Side-chain changes in a minibinder against a PemK/MazF family toxin

A phenylalanine on a loop, close in sequence to several other aromatic residues, is the most distinctive feature of the site studied here. The target is a bacterial type II toxin-antitoxin system toxin of the PemK/MazF family, and the binder is a helical protein of 79 residues. All structures and binding outcomes below come from computation, not experiment.

Target sequence: MDIKPGDVVLCEFYFSDFQKSKRRPVVVLKDNLPFDDFVGIPVSSKIEKLNSDESLLESSDIREGTLPKTSKVMVRKTFVISKAVVQKKYGELTESRFQQLHGDFCRYFGCC

Starting binder sequence: SRARVEEVARRLDPLILPEEIAKMSGGQARRLRRLLSMVAEFIVNKYPGASLAEQMRRTAELFARVLPQQKQASRIDGD

A model of the two together, with the target as the first chain:
């Protein structure tokens, strides 16, 4: 499956030494890493409170697809993950929403 | 194909999983095997013309990288 920055993809995760698994949406921040890796920003549907690194992700932020629930992105939790655990592509962020997310990442981490 | 994915996973299972499986419950083992199948599917889809042996080699290599990544990712998803 080809992925690019701004894509929203569903990934499989294994917890507690494989005692359980969860599927979580992830926004692709950067592809073109070695070993079929990419950098992803995790998405959560637990939107009751937003920390300073978090922002809402709504259906209007997605083009060429759909997100099942209004959610949040958590730039603090950005991480490296394998393309091999990607289950499906929900769609992609609009250009403006991705630019906003990139700006939020850089403000949080101090890269600009 | 599905059949090739299943064969890659089946042949690799006894070669690379026994030490991990020996200390797991049936549910843990089933999930670990599912991860192996996902990695096999990725490799077979990426290299569909490669030999069975080449697909097995690439799958084993990628699985060895993915497994520790899953352990690190669990701390990120502890919300």
């Amino acid at each position: 499956m080809d992925i690019k920055p701004g894509d929203v993809v569903l990934c499989e995760f294994y917890f507690s030494d494989f005692q359980k698994s969860k599927r979580r949406p992830v926004v692709v921040l950067k592809d073109n890493l070695p070993f079929d890796d990419f950098v992803g920003i995790p998405v959560s549907s637990k939107i009751e409170k937003l920390n300073s690194d978090e922002s809402l992700l709504e259906s209007s932020d997605i083009r060429e697809g759909t997100l099942p629930k209004t959610s949040k992105v958590m730039v603090r939790k950005t991480f490296v993950i394998s393309k091999a655990v990607v289950q499906k592509k929900y769609g992609e962020l609009t250009e403006s929403r991705f630019q906003q997310l990139h700006g939020d990442f850089c403000r949080y981490f101090g890269c600009c | 194909s599905r059949a090739r994915v299943e064969e890659v996973a089946r042949r690799l299972d006894p070669l690379i999983l026994p030490e991990e499986i020996a200390k797991m419950s049936g549910g843990q083992a089933r999930r670990l095997r599912r991860l192996l199948s996902m990695v096999a599917e990725f490799i077979v889809n990426k290299y569909p013309g490669a030999s069975l042996a080449e697909q097995m080699r690439r799958t084993a290599e990628l699985f060895a990288r993915v497994l520790p990544q899953q352990k690190q990712a669990s701390r990120i998803d502890g919300d």

The loop phenylalanine is target Phe18. The binder's third helix lies against it and target Tyr14, while the fourth reaches target Phe13, Phe15, Phe35 and Phe79. Every change is made in the binder, on the running best, which is initially the starting design.

The first mutant carries p.Leu62Arg in the fourth helix, where leucine grazes target Phe35, Ser82 and Ala84. Benchmarked against the running best, it ranks far lower for predicted binding. The complex cannot be modelled with confidence, so no new contacts can be assigned. A long, charged side chain may be hard to accommodate in this largely nonpolar spot.

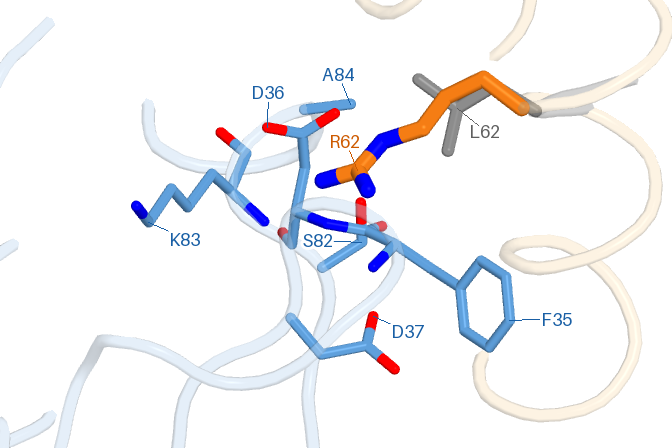
The p.Leu62Arg mutant laid onto the earlier pose near target Phe35, Ser82 and Ala84, with the old side chain gray, the new one orange and target residues blue. In every panel, a dashed line is a polar contact in that particular model; the discussion ignores those that don't recur across predictions.

The change p.Asp79Asn neutralizes the binder's last side chain, which forms a salt bridge with target Arg24 and a hydrogen bond with target Ser44. The predicted outcome is essentially no change in affinity, and the running best stays. Asparagine only brushes target Lys77, while binder Asp77 gains a salt bridge with target Lys22. The original terminal contacts appear dispensable or easily replaced.

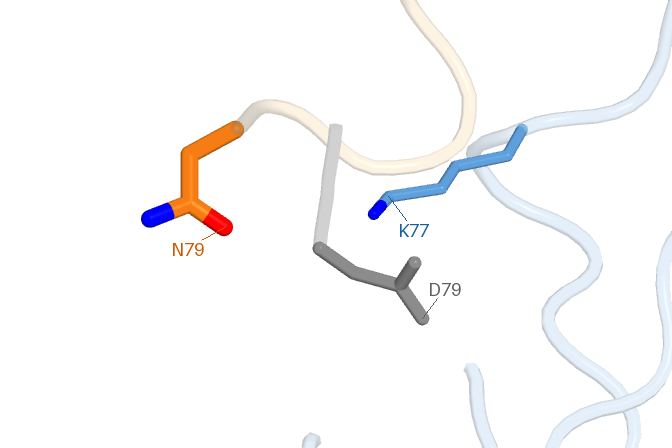
The p.Asp79Asn change beside target Lys77, with the old binder laid onto the new pose.

The next mutant combines p.Gly27Asn and p.Phe42Met in the third helix. The glycine lies at the edge of target Phe18, and the phenylalanine rests against target Asp36, Lys83 and Ala84. This binder is expected to bind more weakly than the running best. Both new residues keep the same neighbors, but binder Met38 loses target Glu12 and binder Asp79 loses its partners. Flexible methionine may cover the surface less well than a flat ring, although neither change is isolated.

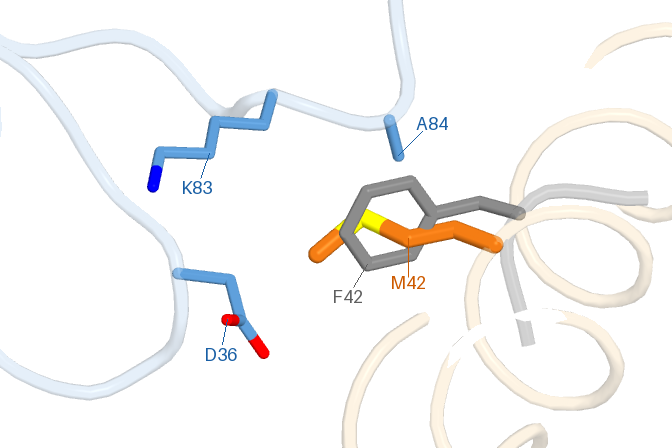
The p.Phe42Met change with target Asp36, Lys83 and Ala84.

In p.Arg65Gln, the replaced arginine lies against target Phe35 from the fourth helix. The mutant ranks below the running best for predicted binding. Glutamine still touches the ring, so the contacts explain little. Arginine's greater length and positive charge may better suit an aromatic residue followed by target Asp36 and Asp37.

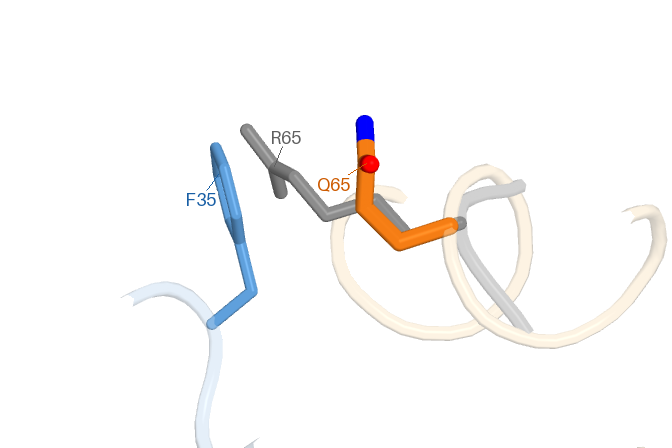
The p.Arg65Gln change with target Phe35.

The change p.Met38Gln alters a third-helix residue nestled among target Glu12, Tyr14 and Val85. Predicted affinity is about the same, and the change is not kept. Glutamine stays against Tyr14 and forms hydrogen bonds with it and Glu12, but gives up Val85. The polar contacts probably offset the lost nonpolar packing.

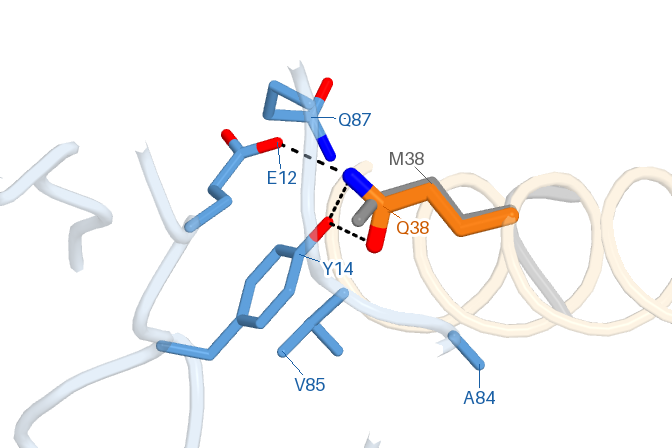
The p.Met38Gln change with target Glu12, Tyr14 and Val85.

With p.Gly27Leu, a bulky side chain replaces the glycine bordering target Phe18. This binder is modelled to bind about as strongly as the running best, which is retained. Leucine finds no lasting partner on the target, and small gains at binder Ile76 accompany the loss of packing between binder Arg31 and target Gln19. Position 27 seems to lie outside the working interface.

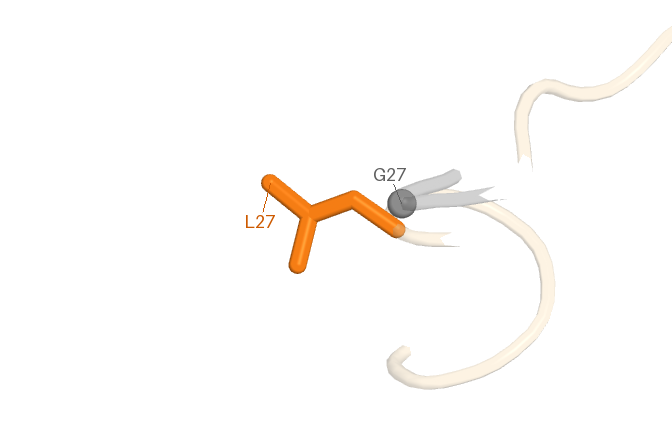
The p.Gly27Leu change, with no target residue close enough to be drawn.

The change p.Val66Thr swaps a methyl group for a hydroxyl where the fourth helix lightly meets target Ser82 and Val85. Against the running best, the mutant ranks lower for computed binding. Threonine keeps the same light contacts, while binder Asp79 loses target Arg24 and Ser44. Those terminal bonds seemed dispensable earlier, so a likelier cost is a partly buried hydroxyl with no good partner.

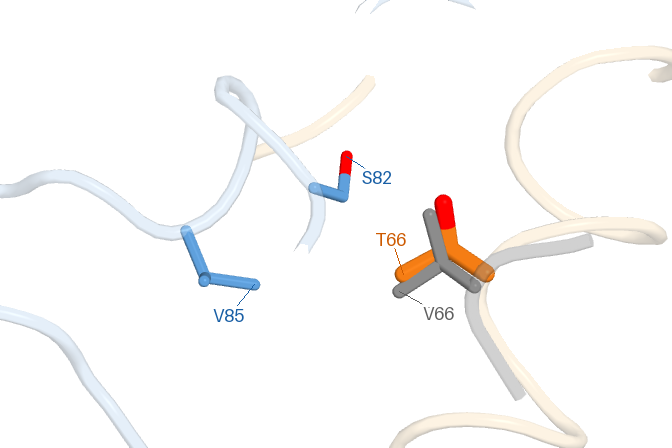
The p.Val66Thr change with target Ser82 and Val85.

Another mutant pairs p.Arg31Pro with p.Lys46Leu in the third helix. The arginine lies along target Tyr14, Phe18, Gln19 and Lys20 and hydrogen-bonds to the backbone of Phe18 and Gln19, while the lysine forms a salt bridge with target Asp36. The prediction is a loss of affinity. Proline retains only Tyr14, leucine scarcely reaches Asp36, and binder Gln28 and Leu35 slip off Phe18. Both changes remove polar bonds, and proline may also distort the helix, so the cost cannot be apportioned.

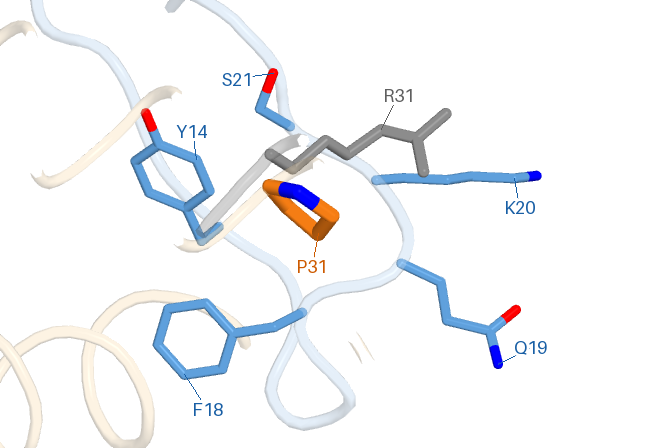
The p.Arg31Pro change with target Tyr14, Phe18, Gln19 and Lys20.

The change p.Leu35Ile rearranges a third-helix side chain seated against target Tyr14 and Phe18. The resulting binder is predicted to bind more weakly than the running best. Isoleucine touches both rings, but binder Gln28 loses its packing with Phe18 and binder Met38 loses target Glu12. Branching next to the backbone probably shifts how the helix sits, suggesting that shape matters here as well as hydrophobicity.

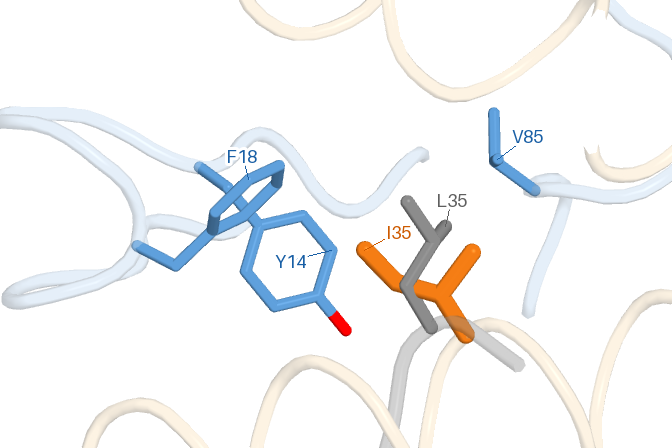
The p.Leu35Ile change with target Tyr14, Phe18 and Val85.

The changes p.Leu32Tyr and p.Leu62Phe come together, replacing one leucine that rests on target Phe18 and another that skims target Phe35, Ser82 and Ala84. This mutant ranks below the running best for predicted binding. Tyrosine keeps Phe18, phenylalanine presses against target Asp36 and Ala84, and binder Asp79 moves to target Arg76 and Lys77. Either ring could be too bulky, and crowding at position 62 would also fit the arginine result.

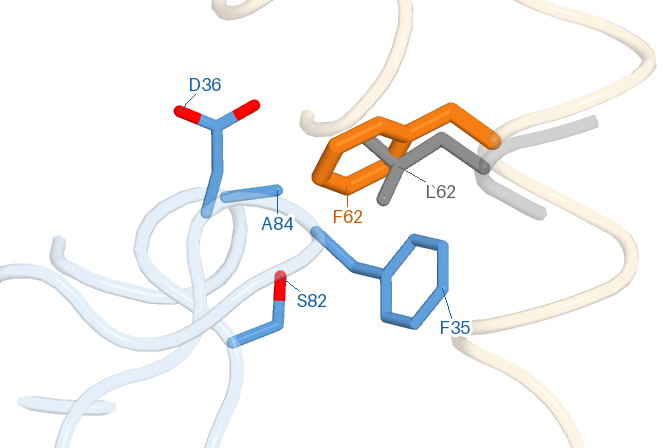
The p.Leu62Phe change with target Phe35, Asp36, Ser82 and Ala84.

The change p.Gly78Asn falls at the end of the fourth helix, where glycine has no persistent contact with the target. The predicted outcome is a gain of affinity, and this mutant becomes the running best. Asparagine only grazes target Lys77. Binder Asp79 trades target Arg24 and Ser44 for salt bridges with target Arg76 and Lys77, and binder Asp77 pairs with target Lys22. Similar contacts appear in mutants that do not improve, so they are an incomplete explanation. Replacing flexible glycine may steady the end of the helix.

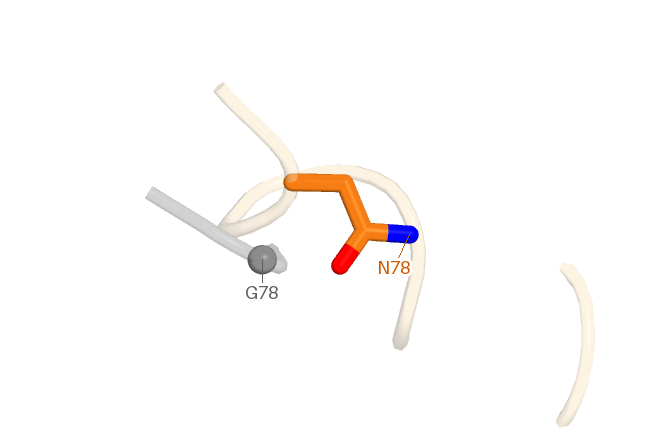
The p.Gly78Asn change, with no target residue near enough to be shown.

On this background, p.Leu35Val is combined with p.Asp79Ser. The leucine contacts target Tyr14 and Phe18, and the aspartate now pairs with target Arg76 and Lys77. This binder is expected to bind far more weakly than the running best, and no reliable model of the complex emerges. Valine shares isoleucine's branching and is shorter, making position 35 a plausible cause, but the loss of the terminal charge may contribute.

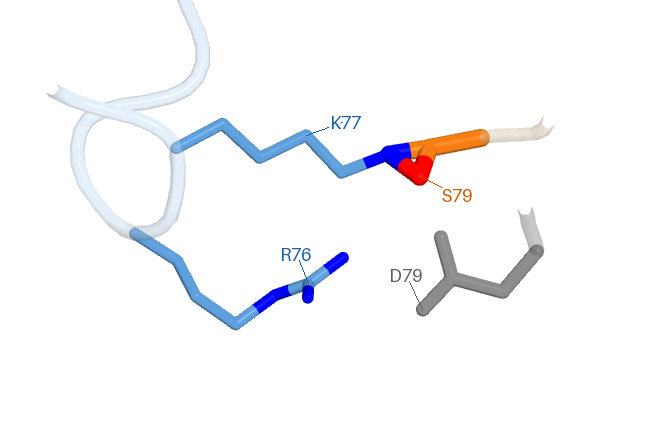
The p.Asp79Ser change with target Arg76 and Lys77.

The next pair is p.Met24Gln and p.Gln69Phe. The methionine, in a binder loop, brushes target Asp17 and Phe18, while the glutamine, in the fourth helix, hydrogen-bonds to target Asp37 and the backbone of target Ser82. Compared with the running best, the mutant ranks far lower for predicted binding. Neither new residue holds a contact with the target. A phenyl ring cannot replace glutamine's hydrogen bonds, which is the likelier cost, though the two changes are not separated.

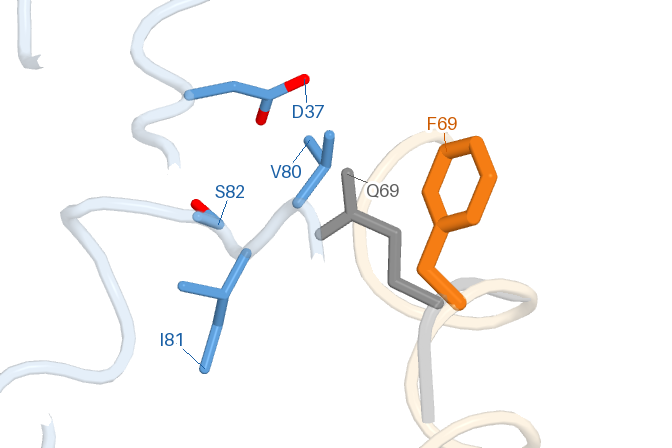
The p.Gln69Phe change with target Asp37, Val80, Ile81 and Ser82.

The changes p.Arg65Met and p.Ser74Lys affect fourth-helix residues that lie against target Phe35 and Phe15, respectively. A large loss of affinity is predicted. Methionine keeps Phe35, lysine makes only slight contact with Phe15, and binder Asp79 loses its salt bridges with target Arg76 and Lys77. As with glutamine, removing the charge at position 65 may be costly. Lysine may also be unwelcome near the target's basic residues.

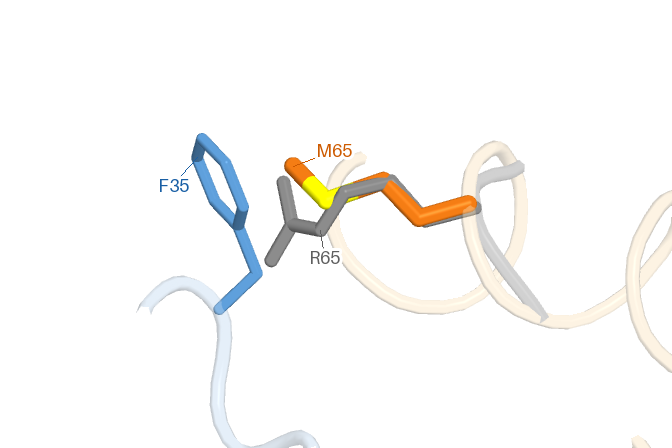
The p.Arg65Met change with target Phe35.

A further mutant carries p.Ser74Glu and p.Asp77Leu in the fourth helix. The serine touches target Phe15, and the aspartate forms salt bridges with target Lys22 and Arg24. This binder is predicted to bind more strongly than the running best and replaces it. Glutamate keeps Phe15 and adds hydrogen bonds to the side chain and backbone of target Ser16. Leucine settles among target Phe13, Phe15, Pro42 and Phe79, while binder Ile76 leaves target Arg24 and Pro42. Filling this hydrophobic pocket plausibly outweighs the lost salt bridges, but the gain belongs to the pair of changes.

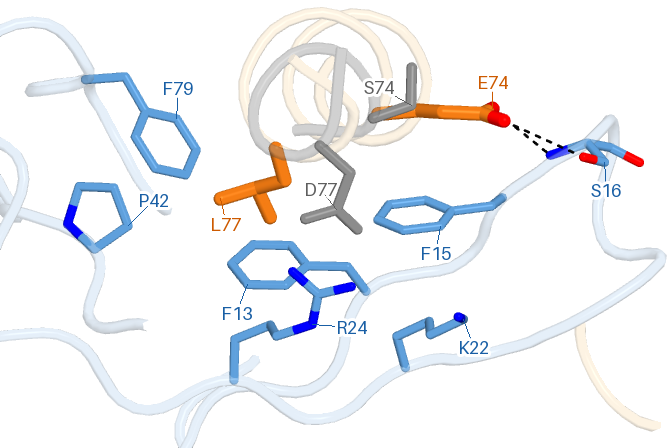
The p.Ser74Glu and p.Asp77Leu changes with target Phe13, Phe15, Ser16, Lys22, Arg24, Pro42 and Phe79.

The changes p.Arg34Phe and p.Leu77Gly are then made together. The arginine, in the third helix, forms a salt bridge with target Glu12 and a hydrogen bond with target Tyr14, despite the like charge of nearby target Arg23. The leucine occupies the pocket just described. The mutant ranks far below the running best for predicted binding. Phenylalanine only skims target Glu12, Tyr14 and Gln87, and glycine leaves the pocket, merely grazing target Arg24. Binder Met38 also loses Tyr14, and binder Ala73 loses target Phe79. Lost polar bonds and lost packing probably both contribute.

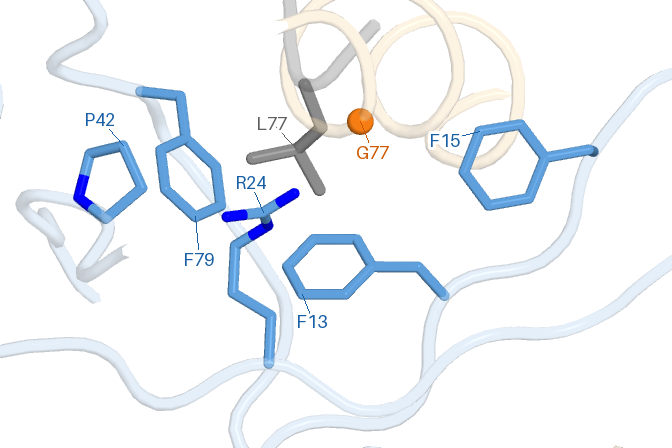
The p.Leu77Gly change with target Phe13, Phe15, Arg24, Pro42 and Phe79.

The best design overall carries p.Ser74Glu, p.Asp77Leu and p.Gly78Asn. It ranks far above the starting design for predicted binding, and its interface is modelled with confidence.

Final binder sequence: SRARVEEVARRLDPLILPEEIAKMSGGQARRLRRLLSMVAEFIVNKYPGASLAEQMRRTAELFARVLPQQKQAERILND

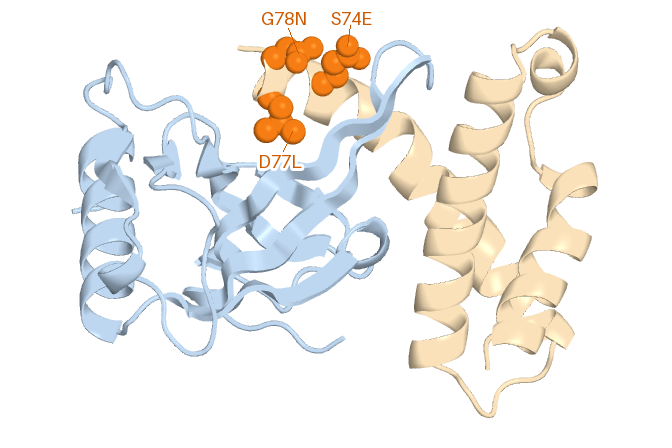
The whole final complex, with the target pale blue, the binder pale orange and the side chains that differ from the start as orange spheres.

The predictions favor a binder that covers the target's aromatic residues with well-fitted side chains and secures the edges with polar bonds. On the third helix, this means leucine at position 35 against target Tyr14 and Phe18, supported by binder Gln28, Arg31 and Leu32, with methionine or glutamine at 38. On the fourth, it means arginine at 65 against target Phe35, leucine at 62 and nonpolar valine at 66. The favored helix end has glutamate at 74 for target Ser16, leucine at 77 for the pocket of target Phe13, Phe15, Pro42 and Phe79, and asparagine rather than glycine at 78.

On evidence from paired changes only, the predictions also favor keeping binder Arg34 for target Glu12, binder Gln69 for target Asp37, and binder Phe42 and Lys46 beside target Asp36. They disfavor branching next to the backbone at 35, arginine at 62, a hydroxyl at 66 and loss of the charge at 65. Less certainly, they argue against proline at 31, aromatic rings at 32 and 62, lysine at 74 and glycine at 77.